The target is a bacterial ASCH domain-containing protein.

Target sequence: MGAMTAEPNQHQSPDAGGQPLQRILMWEGYETLIRDGSKRQTVRYQDPFVPGPAEIVLEKDSGEDVVISAEVTGVRTVRRDELSEQDAVRDGFESLAQLQAALDRHYPDMPGGSAVDIVAFELVRP

Starting minibinder: NMTPEEKAYHLAIAAPLTALAEQYEYLAENSKDPEEAAFYKKQHIAQKIIVRAFKKKYGLDRKN

Computed backbone of the complex, before any changes:
Amino acid sequence: MGAMTAEPNQHQSPDAGGQPLQRILMWEGYETLIRDGSKRQTVRYQDPFVPGPAEIVLEKDSGEDVVISAEVTGVRTVRRDELSEQDAVRDGFESLAQLQAALDRHYPDMPGGSAVDIVAFELVRP
Amino acid sequence: NMTPEEKAYHLAIAAPLTALAEQYEYLAENSKDPEEAAFYKKQHIAQKIIVRAFKKKYGLDRKN
């Protein structure tokens, strides 16, 4: 029986040594962009990550999620309104306007002056 | 798109459903009896399907 109390990181899974890994939950629609390297960072609001091993998790209708091994390579905190066109391209978007629109969809209550984390990641390959 | 209040309401409903799915996953991974582990794995998948359907219905599945 597991203790599920105070689950601030409810997306954790065990690593090879049985210790939890951070999970980066992402919309399943980004899978192609993630796998081909077009999306190599994500912008998060009140959702902290640290450099180190991680798993990208894409939830599926079958209940059998896709898990992609990754490494968080860096985390930068900026204001949402300081995000740049280059930040958008690294996030897999064609423009800053597209990134800002996506953030409105994912975080409809986030003001423009809010602190966000830019979480950079690379996929782990054999 | 939902108001922040409506989103908070649906997230509050989703939270215990998600926690249950995670509890089943934990039990499946930590049960030493293979029969118990298989039971909890089935429960985990069934609960993930429920949670996924709820999230999609209310647009809670879209994460950057």

All structures and binding effects described here come from computation, not measurement.

## Variant 1: E25K+D61W

E25K+D61W ranks lower than the starting design, which remains the incumbent, the best design so far. Binder E25, in helix 1, grazes target R23, while binder D61, in the C-terminal tail, grazes target W27. The variant has no reliable pose, so its contacts are unknown. Lysine might repel R23, but either change could be responsible.

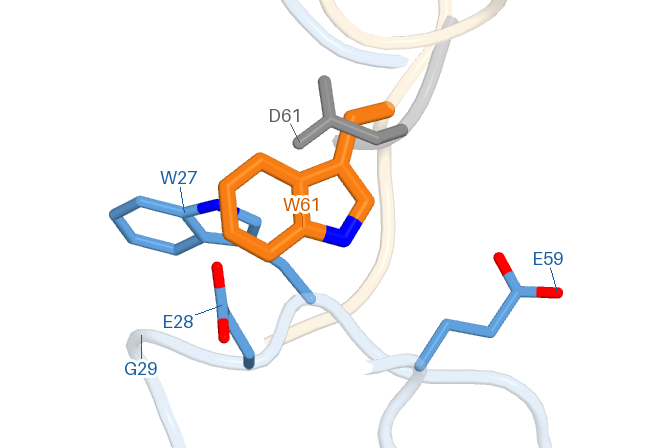
D61W near target W27 and E28, with the variant laid onto the earlier pose (old side chain gray, new orange, target residues blue). Only one of the repeated predictions is pictured each time, with dashes for its possible hydrogen bonds; the text counts only contacts that most of the models share.

## Variant 2: E22L+K56Y

E22L+K56Y is predicted to bind more weakly and is set aside. Binder E22, in helix 1, only brushes target Q10 and H11, whereas K56, in helix 2, forms a salt bridge with target D61. Losing that charge pair is a plausible cost, though the variant cannot be placed with confidence.

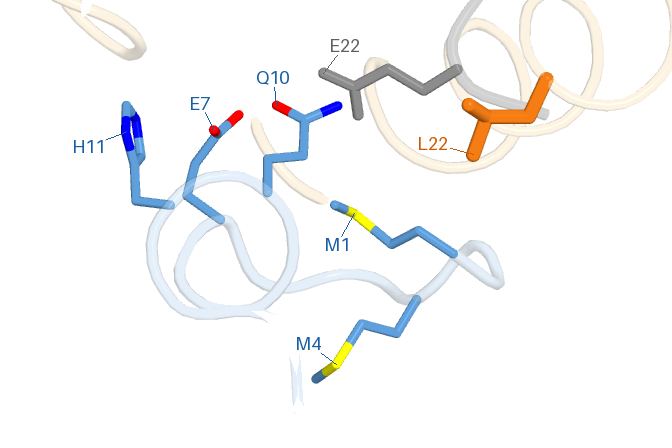
E22L near target Q10 and H11.

## Variant 3: R52N+D61H

R52N+D61H is a better predicted binder and becomes the incumbent. In helix 2, R52 forms salt bridges with target E28 and D61. The shorter asparagine instead hydrogen-bonds to target D65 and the backbone of K60. Binder H61, like the aspartate it replaces, hardly meets target W27. The pose shifts, and binder P4 leaves target D109. The new hydrogen bonds may suit this target loop better, but neither change is tested alone.

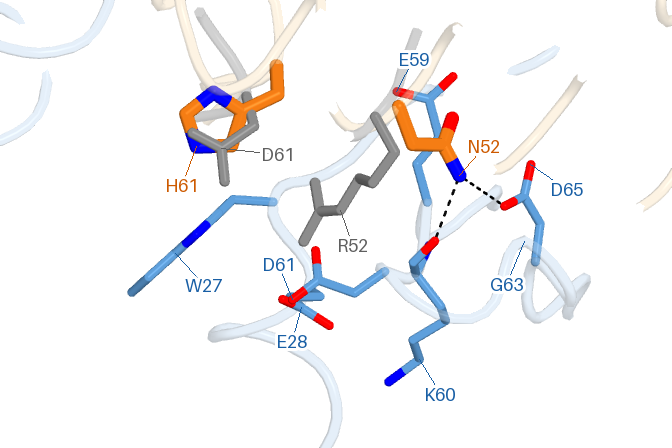
R52N+D61H with target W27, E28, K60, D61 and D65.

## Variant 4: K55L

K55L is predicted to be severely damaging, so lysine stays. In helix 2, K55 lies against target E59 and forms a salt bridge with it. Leucine keeps a hydrocarbon surface but has no charge, and no dependable pose emerges. This suggests that the charge pair helps anchor the helix.

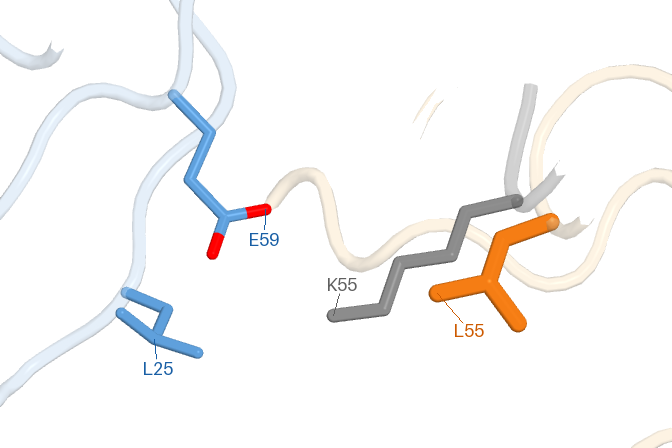
K55L beside target L25 and E59.

## Variant 5: N64I

N64I ranks higher and is carried forward. The binder's terminal asparagine hydrogen-bonds to target T42 and D91 and touches L103 and H106. Isoleucine gives up those hydrogen bonds but nestles among target F93, A102, L103 and H106, keeping a backbone hydrogen bond to K39. A nonpolar side chain probably suits this largely hydrophobic pocket better. Binder P4 also regains target D109.

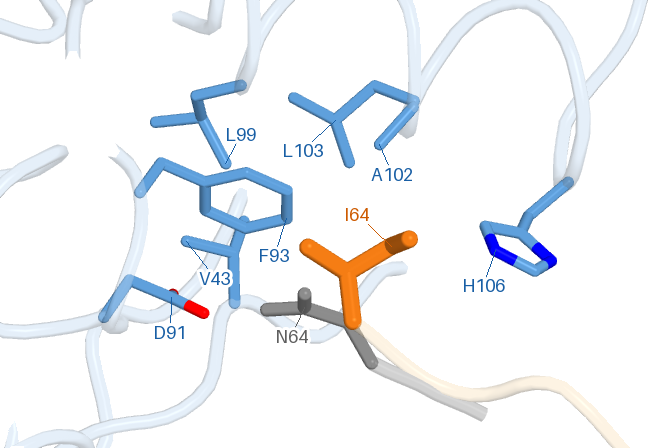
N64I among target D91, F93, A102, L103 and H106.

## Variant 6: K63R

K63R is predicted to bind more tightly, giving a new incumbent. The tail's K63 rests against target R44, which is also positive. Arginine instead lies on target W27 and makes a backbone hydrogen bond to Y30, though it approaches another positive residue, R105. Binder R62 meanwhile moves onto target L25, so the gain may reflect a rearranged tail as much as arginine's broad, flat end.

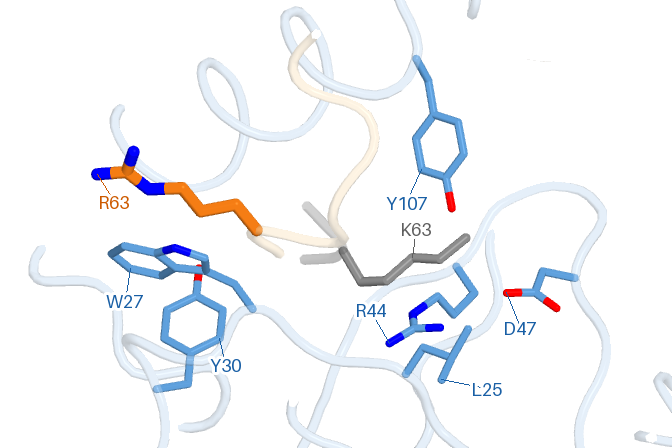
K63R with target W27, Y30 and R44.

## Variant 7: K55N+R62Y

K55N+R62Y ranks far lower, and neither change is kept. Binder position 55 trades its salt bridge with target E59 for a hydrogen bond. In the tail, R62 has a salt bridge with target D47 and packs against L25, R44 and H106. Tyrosine loses these, resting on W27 with a backbone hydrogen bond to H106. Both lost charges could matter, and K55L already points to position 55 as sensitive.

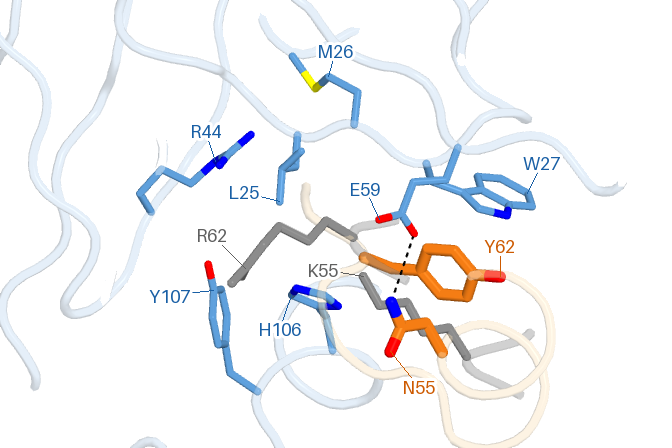
K55N+R62Y with target W27, R44, E59 and H106.

## Variant 8: E25Y

E25Y makes a poorer predicted binder, so glutamate is retained. In the incumbent, E25 forms a salt bridge with target R23. Tyrosine packs against R23 and hydrogen-bonds to target E55, but the pose shifts: binder P4 loses target D109, and binder K7 loses its hydrogen bond to the target's H106 backbone. The new contacts apparently do not repay these losses along helix 1.

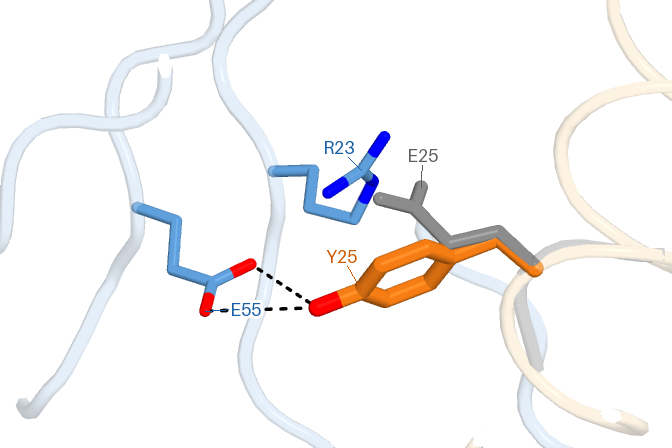
E25Y near target R23 and E55, with the old binder laid onto the new pose.

## Variant 9: I64Y

With I64Y, predicted binding is much weaker, and the incumbent stands. Isoleucine here contacts target A102, H106 and Y107. Tyrosine reaches target Y30, V43, F93, L103 and H106, but the binder shifts, and its P4 and K7 lose contacts with the target's H106–D109 stretch. The larger ring may fit only at the expense of contacts elsewhere.

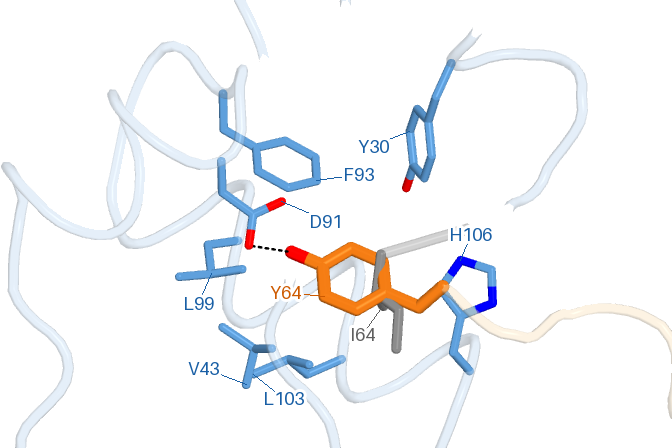
I64Y among target Y30, V43, F93, L103 and H106.

## Variant 10: I45H+G59E

I45H+G59E is predicted to be damaging and is dropped. In helix 2, histidine covers target G63 and E64 just as isoleucine does. Binder position 59, in the tail, exchanges a glancing contact with target H106 for one with R105. These similar contacts do not explain the result.

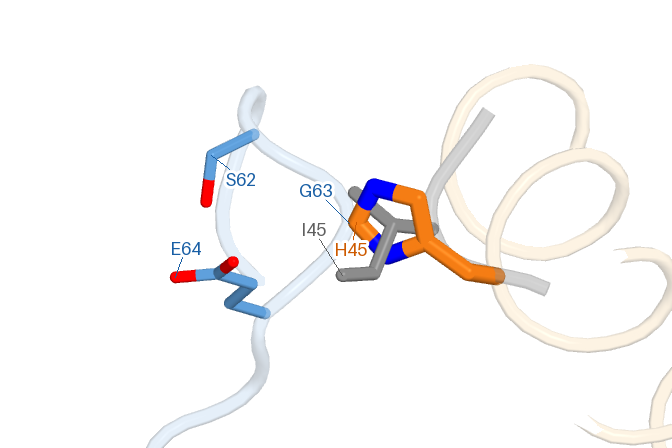
I45H against target S62, G63 and E64.

## Variant 11: E29K+H61D

E29K+H61D is predicted to be advantageous, and both changes join the incumbent. In helix 1, E29 has no steady target contact, while lysine sits near the like-charged target R23. Restoring the binder's D61 gives up histidine's packing on target W27 and its backbone hydrogen bond to H106. Neither looks favorable locally. The tail rearranges, placing binder R62 on target W27 and binder R63 on target L25, but the source of the gain is unclear.

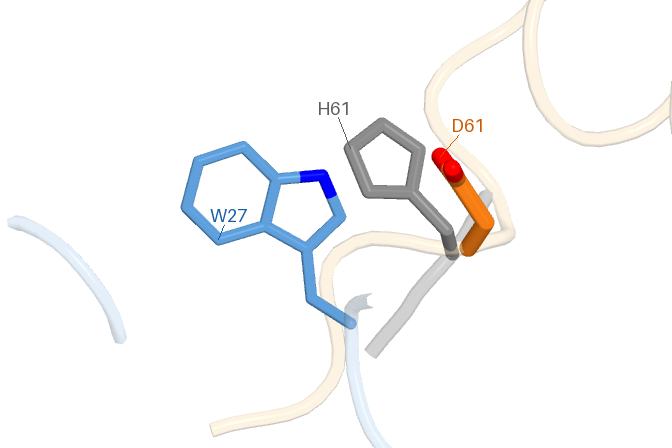
H61D beside target W27.

## Variant 12: L60T+R62I

L60T+R62I is a much poorer predicted binder and is not retained. Binder position 60 loses a faint contact with target H106, and position 62 moves from target W27 to H106. The neighboring binder R63 also loses its packing on target L25 and its salt bridge with D47. R62 may help organize the tail, though its role cannot be separated from that of L60.

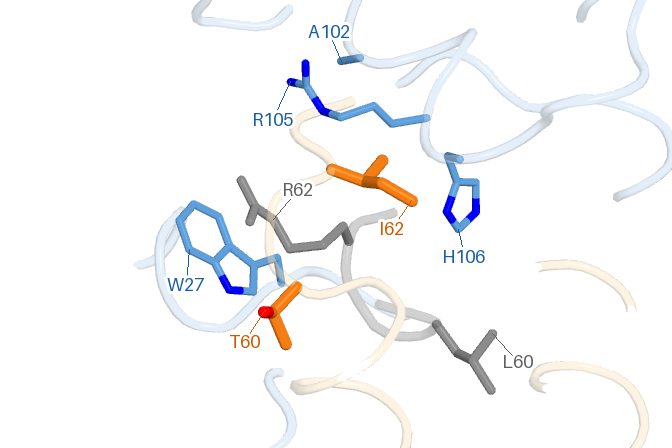
L60T+R62I near target W27, R105 and H106.

## Variant 13: R63Y

R63Y is predicted to be tolerated, ranking about level with the incumbent, which keeps arginine. R63 touches target L25 and H106 and pairs with D47, but lies near the positive R44. Tyrosine packs against target L25, M26, R44 and H106. Broader packing and less repulsion plausibly offset the lost salt bridge.

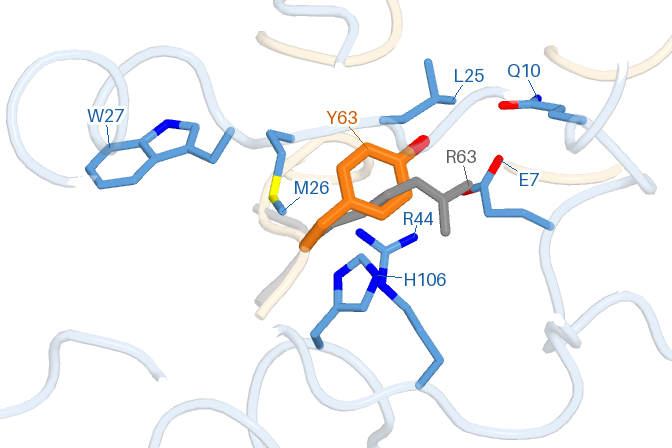
R63Y among target L25, M26, R44 and H106.

## Variant 14: D61H+R63K

D61H+R63K ranks lower, leaving the incumbent in place. Histidine gains packing on target W27. Lysine gives up arginine's contacts with target L25, D47 and H106, instead pairing with E7 and leaning on R44. The result agrees with the preference for arginine over lysine in variant 6, although histidine may contribute.

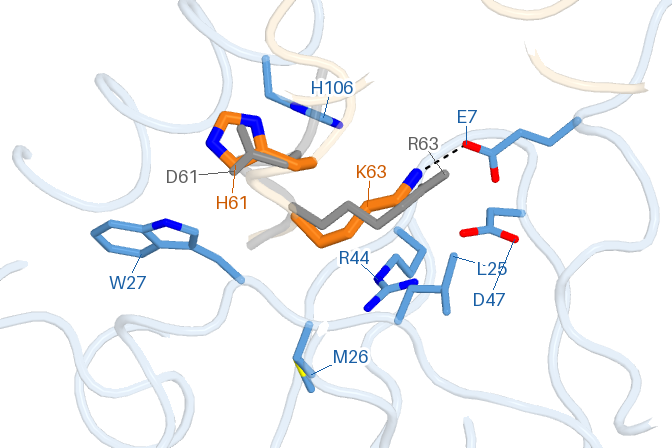
D61H+R63K with target E7, W27, R44 and D47.

## Variant 15: M2W+I64Y

M2W+I64Y is predicted to bind far more weakly and is discarded. Near the binder's N-terminus, either residue at position 2 only skims target P108. At position 64, tyrosine contacts target Y30 and A102 but loses F93, L103 and the backbone hydrogen bond to K39. Given variant 9, I64Y is the likelier cause.

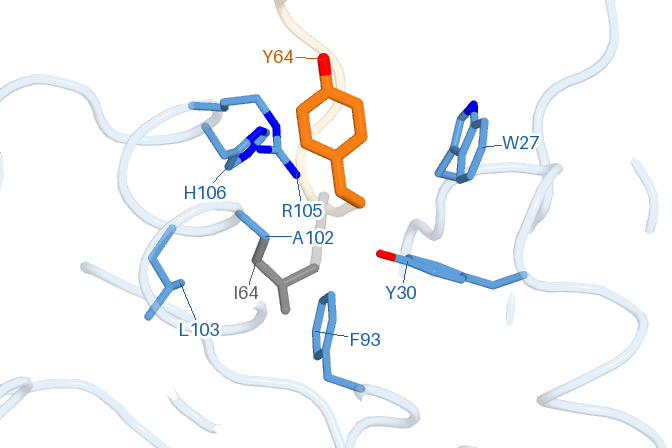
I64Y with target Y30, F93, A102 and L103.

## Variant 16: I49L

I49L ranks far lower, so isoleucine remains. Both isomers touch target S62 from helix 2. With leucine, however, binder I45 loses target G63, and binder N52 loses target E59 and D65, even as the tail gains polar contacts. Isoleucine branches closer to the backbone, and that shape may seat the helix against this target loop.

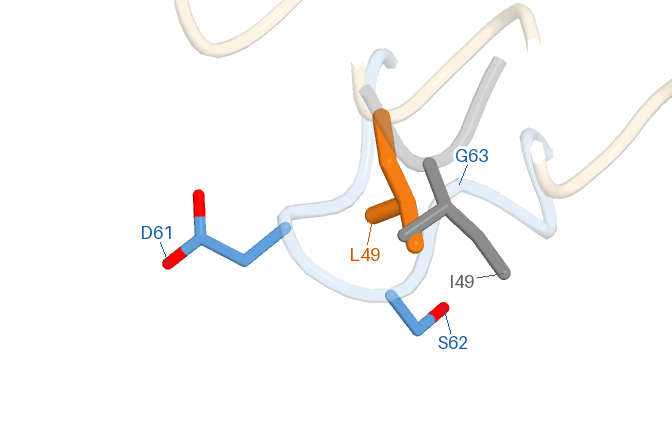
I49L beside target D61, S62 and G63.

## What this target wants

The best design is variant 11, which carries E29K+R52N+K63R+N64I. It ranks far higher than the start, and its interface is predicted with confidence.

Final sequence: NMTPEEKAYHLAIAAPLTALAEQYEYLAKNSKDPEEAAFYKKQHIAQKIIVNAFKKKYGLDRRI

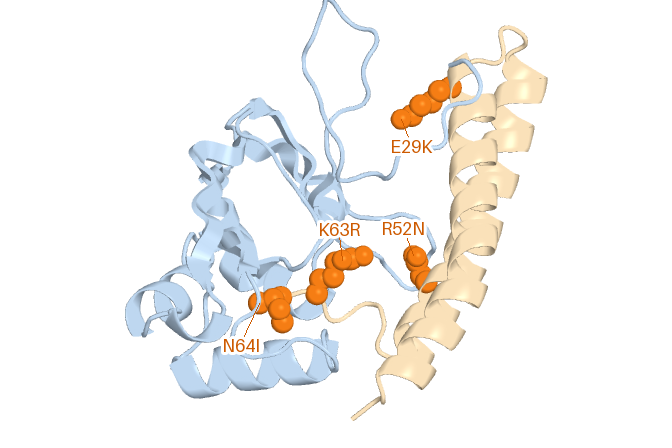
The final complex, with the target pale blue, the binder pale orange and side chains that differ from the start as orange spheres.

Along helix 2, the predictions favor positive side chains facing the target's acidic residues: binder K48 pairs with E59 and D65, K55 with E59, and K56 with E28 and D61. Binder I45 and I49 supply close packing, and N52 adds hydrogen bonds. On helix 1, they favor an acidic E25 opposite target R23, with binder P4 and K7 held against the target's H106–D109 stretch.

In the tail, the favored design has a medium-sized aliphatic residue, isoleucine, at position 64, beside target F93, A102 and L103. It keeps arginine at 62, although that position is never varied alone. At 63, either arginine or tyrosine serves.

The predictions argue against removing the charge at binder position 55, placing tyrosine at 25 or 64, and treating leucine as interchangeable with I49. Extra local contacts are no assurance of tighter predicted binding when the rest of the binder shifts to accommodate them.